# Side-chain substitutions in a nanobody against a BolA/IbaG protein

The target was a BolA/IbaG family iron-sulfur metabolism protein.

Target sequence: MNQEELQAFLSEKLPDCSIRVSSPDGYHFEAEVVGERFEGMNRVKRQQTVYAVVSHLLADNTVHALSLKVRTPGEL

Starting nanobody, numbered sequentially: QVQLVESGGGSVQAGGSLRLSCAASGRTDSIDAMAWFRQAPGKERENVAVIFLSNDSTYYAESVKGRFTISRDNAKNTVYLQMNSLKPEDTAVYYCAAIELYVNGDRYSVKDSYWGQGTQVTVSS

This is the structural model for those sequences.
Amino acid sequence: MNQEELQAFLSEKLPDCSIRVSSPDGYHFEAEVVGERFEGMNRVKRQQTVYAVVSHLLADNTVHALSLKVRTPGEL
Amino acid sequence: QVQLVESGGGSVQAGGSLRLSCAASGRTDSIDAMAWFRQAPGKERENVAVIFLSNDSTYYAESVKGRFTISRDNAKNTVYLQMNSLKPEDTAVYYCAAIELYVNGDRYSVKDSYWGQGTQVTVSS
């Protein structure tokens, strides 16, 4: 899986969010997820929400590692 | 080393309910999340529901929201999937999974995952 594929997958599963994925080494992925749905959530809960969406991809090693930055539009 | 045993599968008519159980044994103290996955014939395995053990936060696939509920019994190391308003498209083998995470700051990876052998759910119209 490459960064464009993971970005499309996340955008499909979280259509109310703006999503940017990068993977400079093709091995570790970074995802920035911005959405109003995260209002009132602490950092761990936001990360858990996004992790759950991709949990099978990490569990089967389609995605090796994922760094998550999850914010609301108001926090930009 | 974690062993998972699923139970509660079976056949029901559309609109019916089933309750799946997943009993975990072994070295369960490092498990971060428990989840239900399902696989229908000729399809890829898909996530159904996840519960995070640290804070009981839950996630559901859109196809089951409002119909399925994941829960757990801390004293029994058991996770449940209550399935209501069942549809023929819910027919699949349901797998319980236990997931150990490696978290360093914002970075997530799976340290280990453990899977049960699955339980068949059949929903007839």

All structures and binding effects described here came from computation rather than measurement.

## 1. S54T/G105N/D106P

Binder S54 in CDR2 grazed target Q48, and G105 in CDR3 grazed target Q47. Binder D106 hydrogen-bonded to Q47 and paired backbones with target L68.

I'd call S54T/G105N/D106P a predicted loser for binding. No reliable binding mode emerged. Proline lacks an amide hydrogen and may have disrupted the backbone pairing, though it was not tested alone.

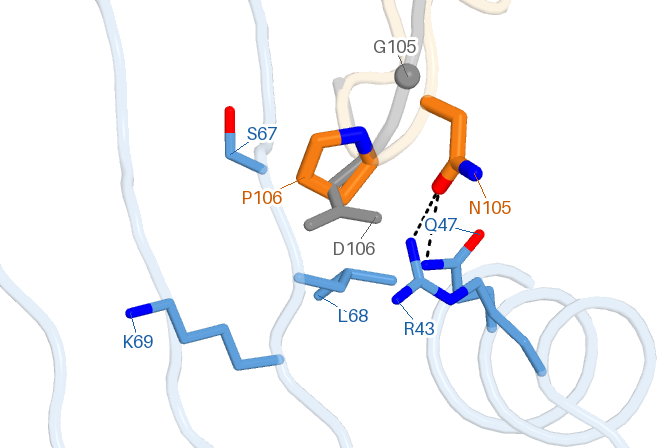
D106P and G105N near target R43, Q47 and L68, with old side chains gray, new ones orange and target residues blue. These views use one predicted model apiece and draw its polar contacts as dashes; only those that persist from model to model count as bonds in the text.

## 2. V50R/V110G

Binder V50 in CDR2 rested against target A52, and V110 in CDR3 against target L58 and A59.

The predicted hold became much looser, and the design could not be placed with confidence. Arginine may have crowded a small nonpolar contact, while glycine removed a packing side chain.

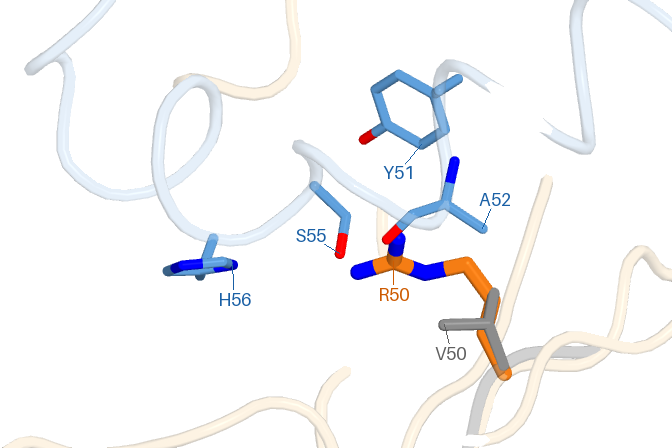
V50R overlaid on the parent's pose, near target Y51, A52, S55 and H56.

## 3. N55M/Y108N/V110S

Binder N55 in CDR2 hydrogen-bonded to target Q48. In CDR3, Y108 lay against target Q47, Y51 and L68, hydrogen-bonded to Q47 and paired backbones with L66. Binder V110 touched target L58 and A59.

N55M/Y108N/V110S was computed to be strongly unfavorable, and its orientation was uncertain. Small polar residues plausibly gave up CDR3's hydrophobic packing, and methionine could not replace asparagine's hydrogen bonding.

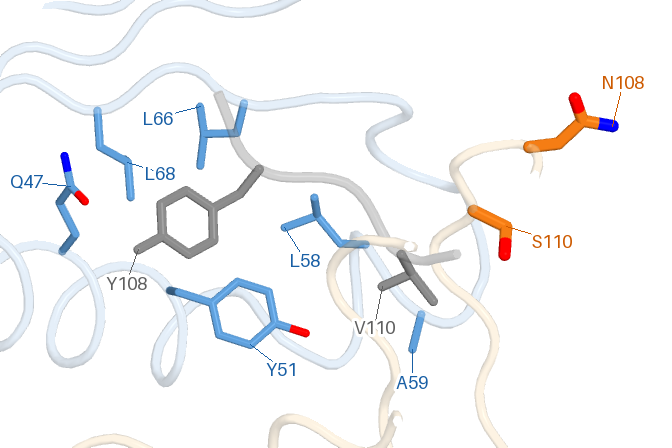
Y108N and V110S overlaid on the parent's pose, near target Q47, Y51, L58 and A59.

## 4. Y59K/L101F

Binder Y59 in CDR2 covered target A52 and V53, while L101 in CDR3 met target Y51.

I'd call Y59K/L101F a heavy loser for predicted binding. No dependable complex resulted. Either a charge on nonpolar surface or extra bulk beside target Y51 could have been responsible.

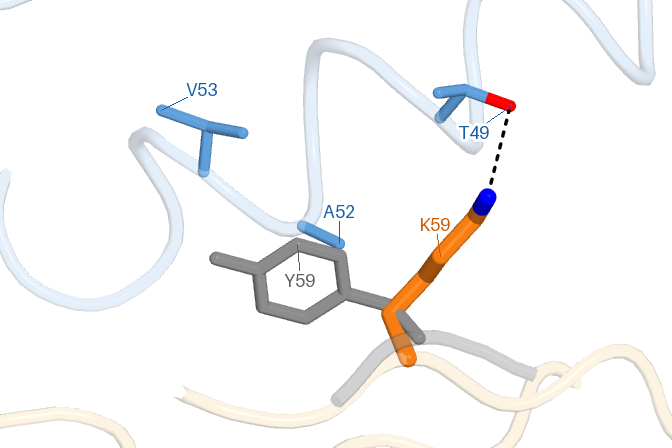
Y59K near target T49, A52 and V53.

## 5. V50T/N55K

Binder V50 touched target A52, and binder N55 hydrogen-bonded to target Q48.

The effect on the modelled hold: far looser, with no trustworthy placement. Threonine put a hydroxyl at a nonpolar contact, and lysine brought positive charge near target K45. Either might have hurt.

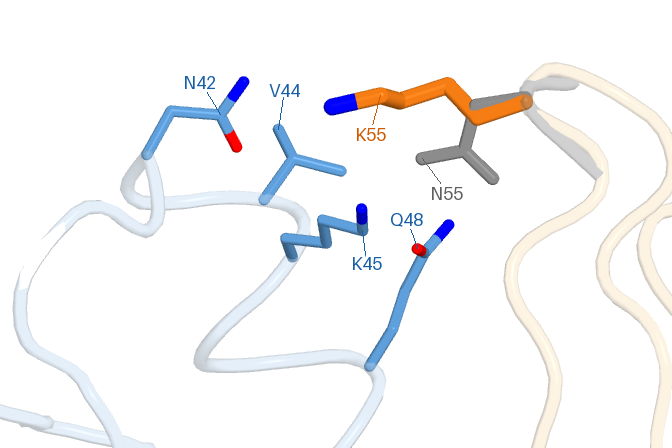
N55K overlaid on the parent's pose, near target N42, V44, K45 and Q48.

## 6. Y59K

This design replaced only binder Y59, the ring lying over target A52 and V53.

The prediction for Y59K was strongly unfavorable, again without a reliable complex. Lysine alone therefore sufficed for a large loss, probably because a flexible, charged chain replaced a broad packing surface.

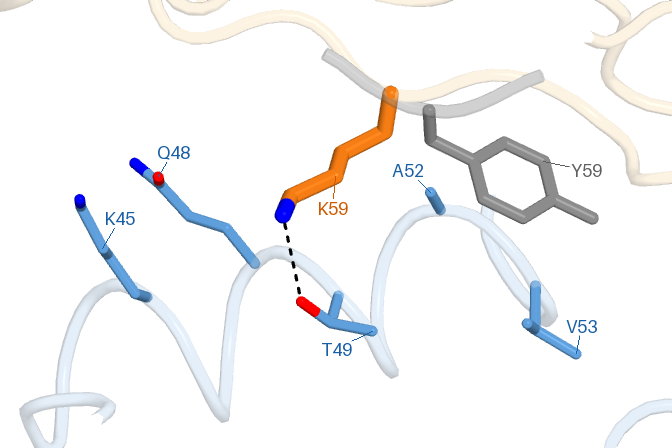
Y59K near target K45, Q48, T49, A52 and V53.

## 7. A33M/S113V

Binder A33 in CDR1 had no consistent target contact, and S113 in CDR3 only brushed target A59.

I'd call A33M/S113V a predicted winner, and it became the parent. M33 reached target S55, while V113 joined binder F37 and I99 around target A59. Binder V110 gained a backbone hydrogen bond with target H64. Contacts from binder F52 to target Y51 and binder Y108 to target L68 disappeared, as did a like-charge approach between binder K65 and target R37. Greater hydrophobic coverage probably helped, though neither substitution was isolated.

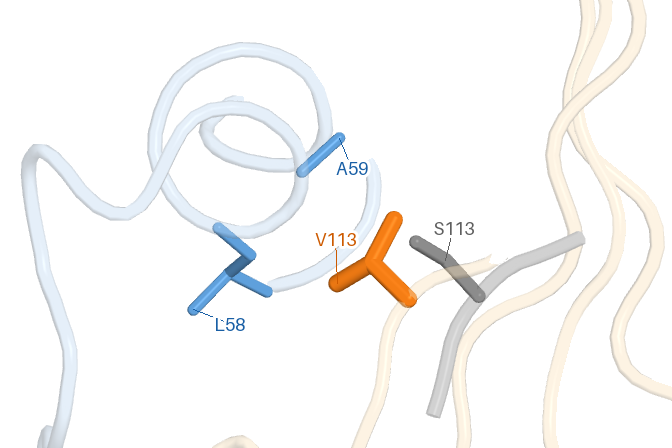
S113V near target L58 and A59.

## 8. V50I/F52Y

In CDR2, V50 touched target A52, and F52 touched target Q48 and A52.

With V50I/F52Y, the expected hold was much looser, and the binding geometry was unresolved. Both substitutions enlarged side chains facing the same helix, which suggested limited room.

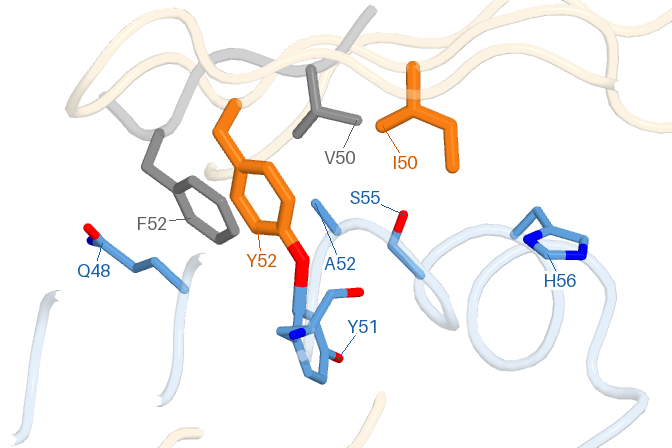
F52Y and V50I near target Q48, Y51, A52 and S55.

## 9. Y59I

Isoleucine replaced binder Y59, which contacted target A52 and V53.

Y59I was unfavorable for predicted binding. I59 met target Q48, T49 and A52, but binder F37 lost target A59, and binder K65 again approached target R37. A branched aliphatic chain apparently could not stand in for a flat ring.

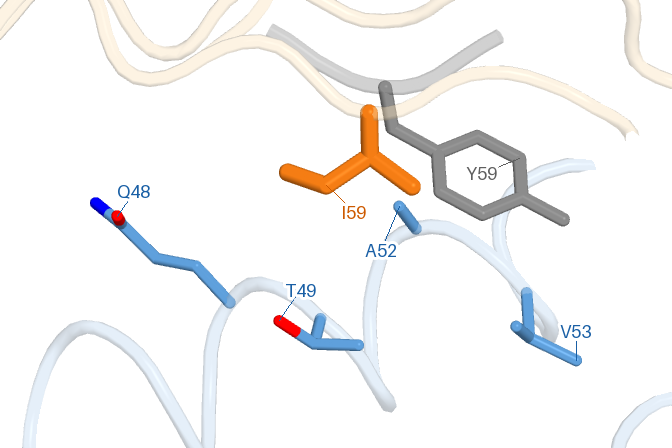
Y59I near target Q48, T49, A52 and V53.

## 10. Y59F

This substitution removed just the hydroxyl from binder Y59, still against target A52 and V53 in the parent.

I'd call Y59F a winner for modelled binding, and it was carried forward. F59 contacted target Q48, T49 and A52. Binder F52 regained target Y51 and binder R107 met target S67, although binder Y108 lost its hydrogen bond to target Q47. Isoleucine had reached the same residues as F59, so ring shape probably mattered.

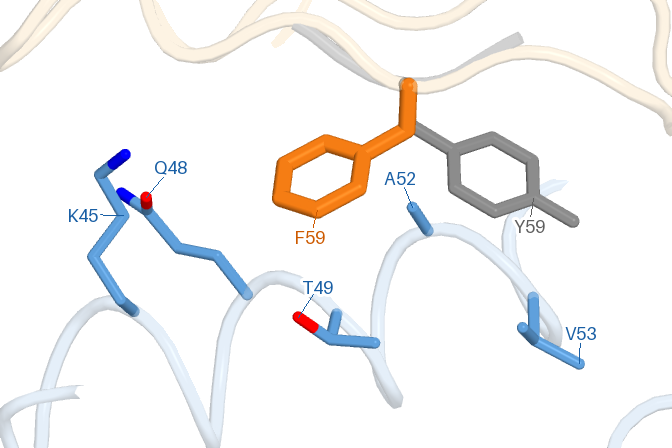
Y59F near target K45, Q48, T49 and A52.

## 11. F52L/G105L/D106I

Binder F52 touched target Q48, Y51 and A52, and binder G105 skimmed target Q47. Binder D106 formed a salt bridge with target R43 and hydrogen bonds with Q47, Y51 and L68.

The computed hold was far looser. I106 kept only the backbone pairing with target L68, L52 lost target Q48, and L105 made a backbone hydrogen bond to target Q47. The nanobody shifted: its M33 gained contacts, but framework F37 and N47 lost theirs with target S55. Lost polar and aromatic interactions may both have contributed.

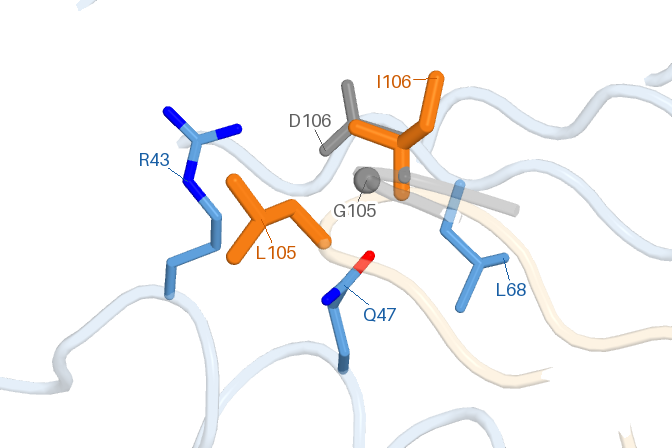
D106I and G105L near target R43, Q47 and L68.

## 12. N55D/I99M/G105D

Binder N55 hydrogen-bonded to target Q48. In CDR3, I99 touched target A59, and G105 hardly reached target Q47.

N55D/I99M/G105D was predicted to be favorable and became the parent. D55 kept the bond to Q48, and D105 made backbone hydrogen bonds to target R43 and Q47. M99 spanned target S55, L58 and A59, while binder M33 lost S55. Methionine's reach may have helped, as may negative charge near target R43 and K45; the credit could not be divided.

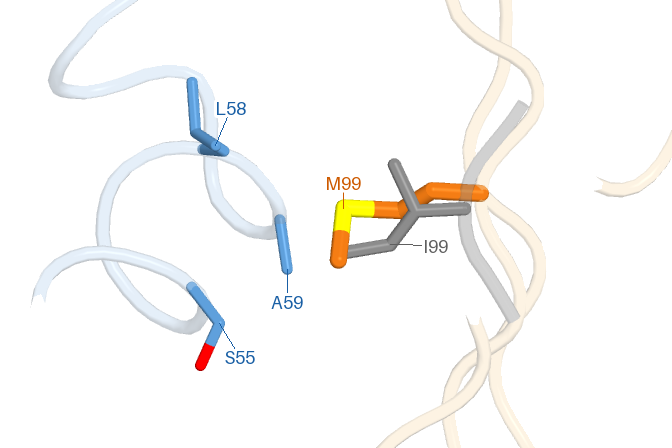
I99M near target S55, L58 and A59.

## 13. F59L

Binder F59 now lay across target K45, Q48, T49 and A52.

I'd call F59L a predicted loser by a wide margin. Leucine kept those contacts except K45. Binder N47 lost hydrogen bonds to target A52 and S55, and binder D55 lost its bond to target Q48. The ring seemingly helped seat neighboring residues too.

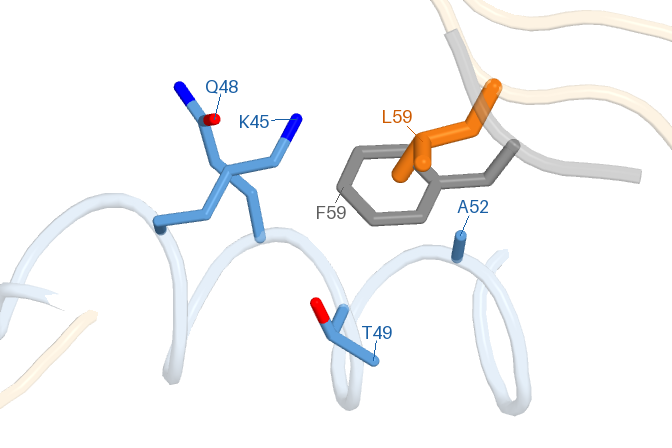
F59L near target K45, Q48, T49 and A52.

## 14. F59Y/R107I/Y108L

Binder F59 covered target K45, Q48, T49 and A52, and binder R107 touched target S67. Binder Y108 leaned on target Y51 and made backbone hydrogen bonds to Y51 and L66.

The effect on the predicted hold: looser. Y59 lost target K45 but hydrogen-bonded to Q48. I107 and L108 preserved their predecessors' contacts, with L108 adding target L58. Binder D55 gained a salt bridge with target K45, while binder V110 lost packing against target H64. These mixed changes did not readily explain the decline.

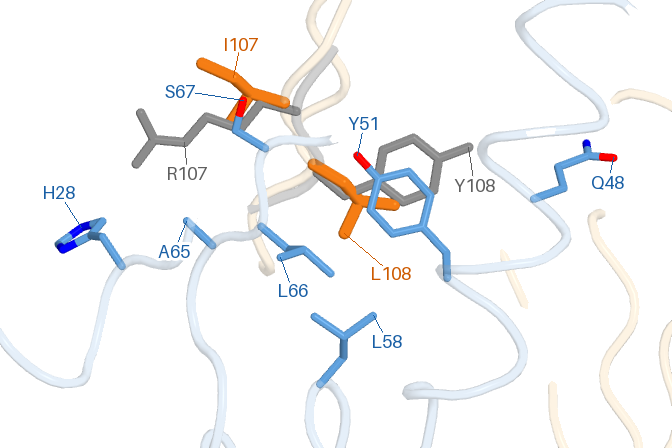
Y108L and R107I near target Y51, L58, L66 and S67.

## 15. S57N/M99K

Binder S57 in CDR2 hydrogen-bonded to target Q48, and binder M99 stretched over target S55, L58 and A59.

S57N/M99K was modelled as strongly unfavorable, leaving no credible bound arrangement. Burying lysine's charge in a largely nonpolar patch was a plausible cause, though S57N could have contributed.

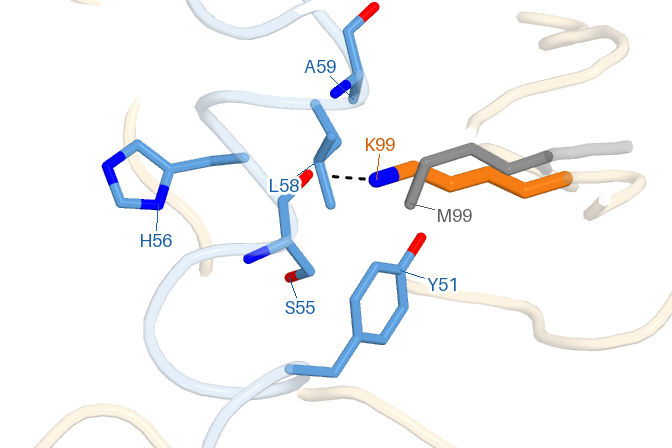
M99K near target Y51, S55, L58 and A59.

## 16. F52Y

This substitution added a hydroxyl to binder F52, which rested on target Q48 and A52.

I'd call F52Y a loser for expected binding. Y52 hydrogen-bonded to the backbone of both residues but lost its packing against A52. Binder N47 and S109 gained contacts with target H56 and A65, respectively, while binder V110 lost packing against target H64. The new bonds perhaps failed to repay the cost of stripping water from the hydroxyl.

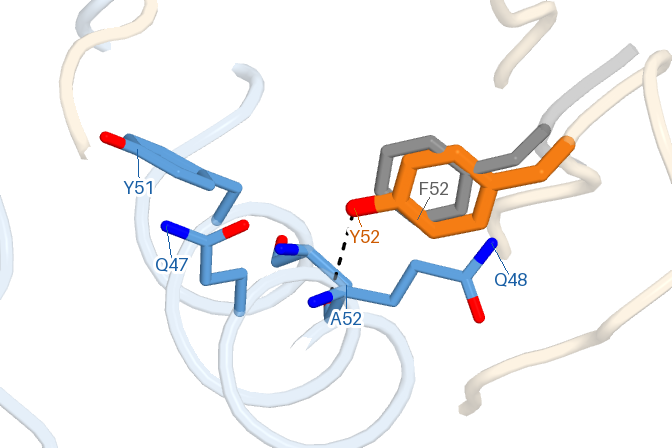
F52Y near target Q47, Q48, Y51 and A52.

## What the predictions favored

Design 12 was the best overall, carrying A33M/N55D/Y59F/I99M/G105D/S113V. Its predicted binding was far better than the starting nanobody's, and its interface was modelled with confidence.

Final sequence: QVQLVESGGGSVQAGGSLRLSCAASGRTDSIDMMAWFRQAPGKERENVAVIFLSDDSTFYAESVKGRFTISRDNAKNTVYLQMNSLKPEDTAVYYCAAMELYVNDDRYSVKDVYWGQGTQVTVSS

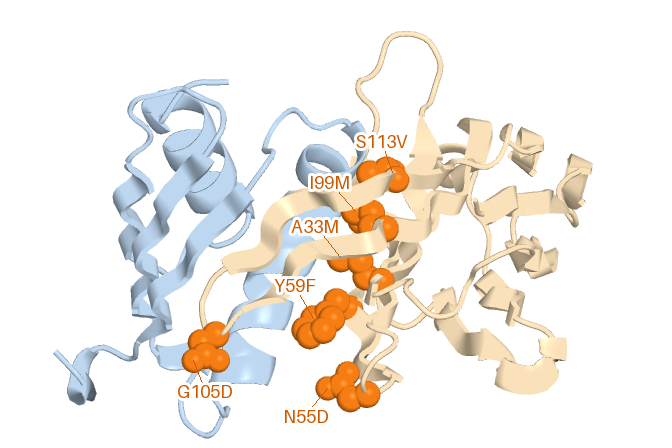
The final complex, with the target pale blue, the binder pale orange and substituted side chains as orange spheres.

Against the target helix around Q48 and A52, the predictions favored phenylalanine at binder positions 52 and 59, the preferences best supported by single substitutions. Binder V50 supplied a compact nonpolar contact, with N47, D55 and S57 providing hydrogen bonds.

Around target L58 and A59, they favored hydrophobic coverage from binder F37, M99, V110, V113 and W115. Binder D106, Y108 and V110 paired backbones with target L68, L66 and H64, while acidic binder D105 sat near target R43. Evidence for these positions came from contacts and combined substitutions, so it was less specific.

The predictions disfavored lysine or aliphatic residues at binder 59 and tyrosine at 52. More tentatively, they argued against enlarging binder V50, putting charge at 99, replacing D106 with a nonpolar residue, or shrinking Y108 and V110.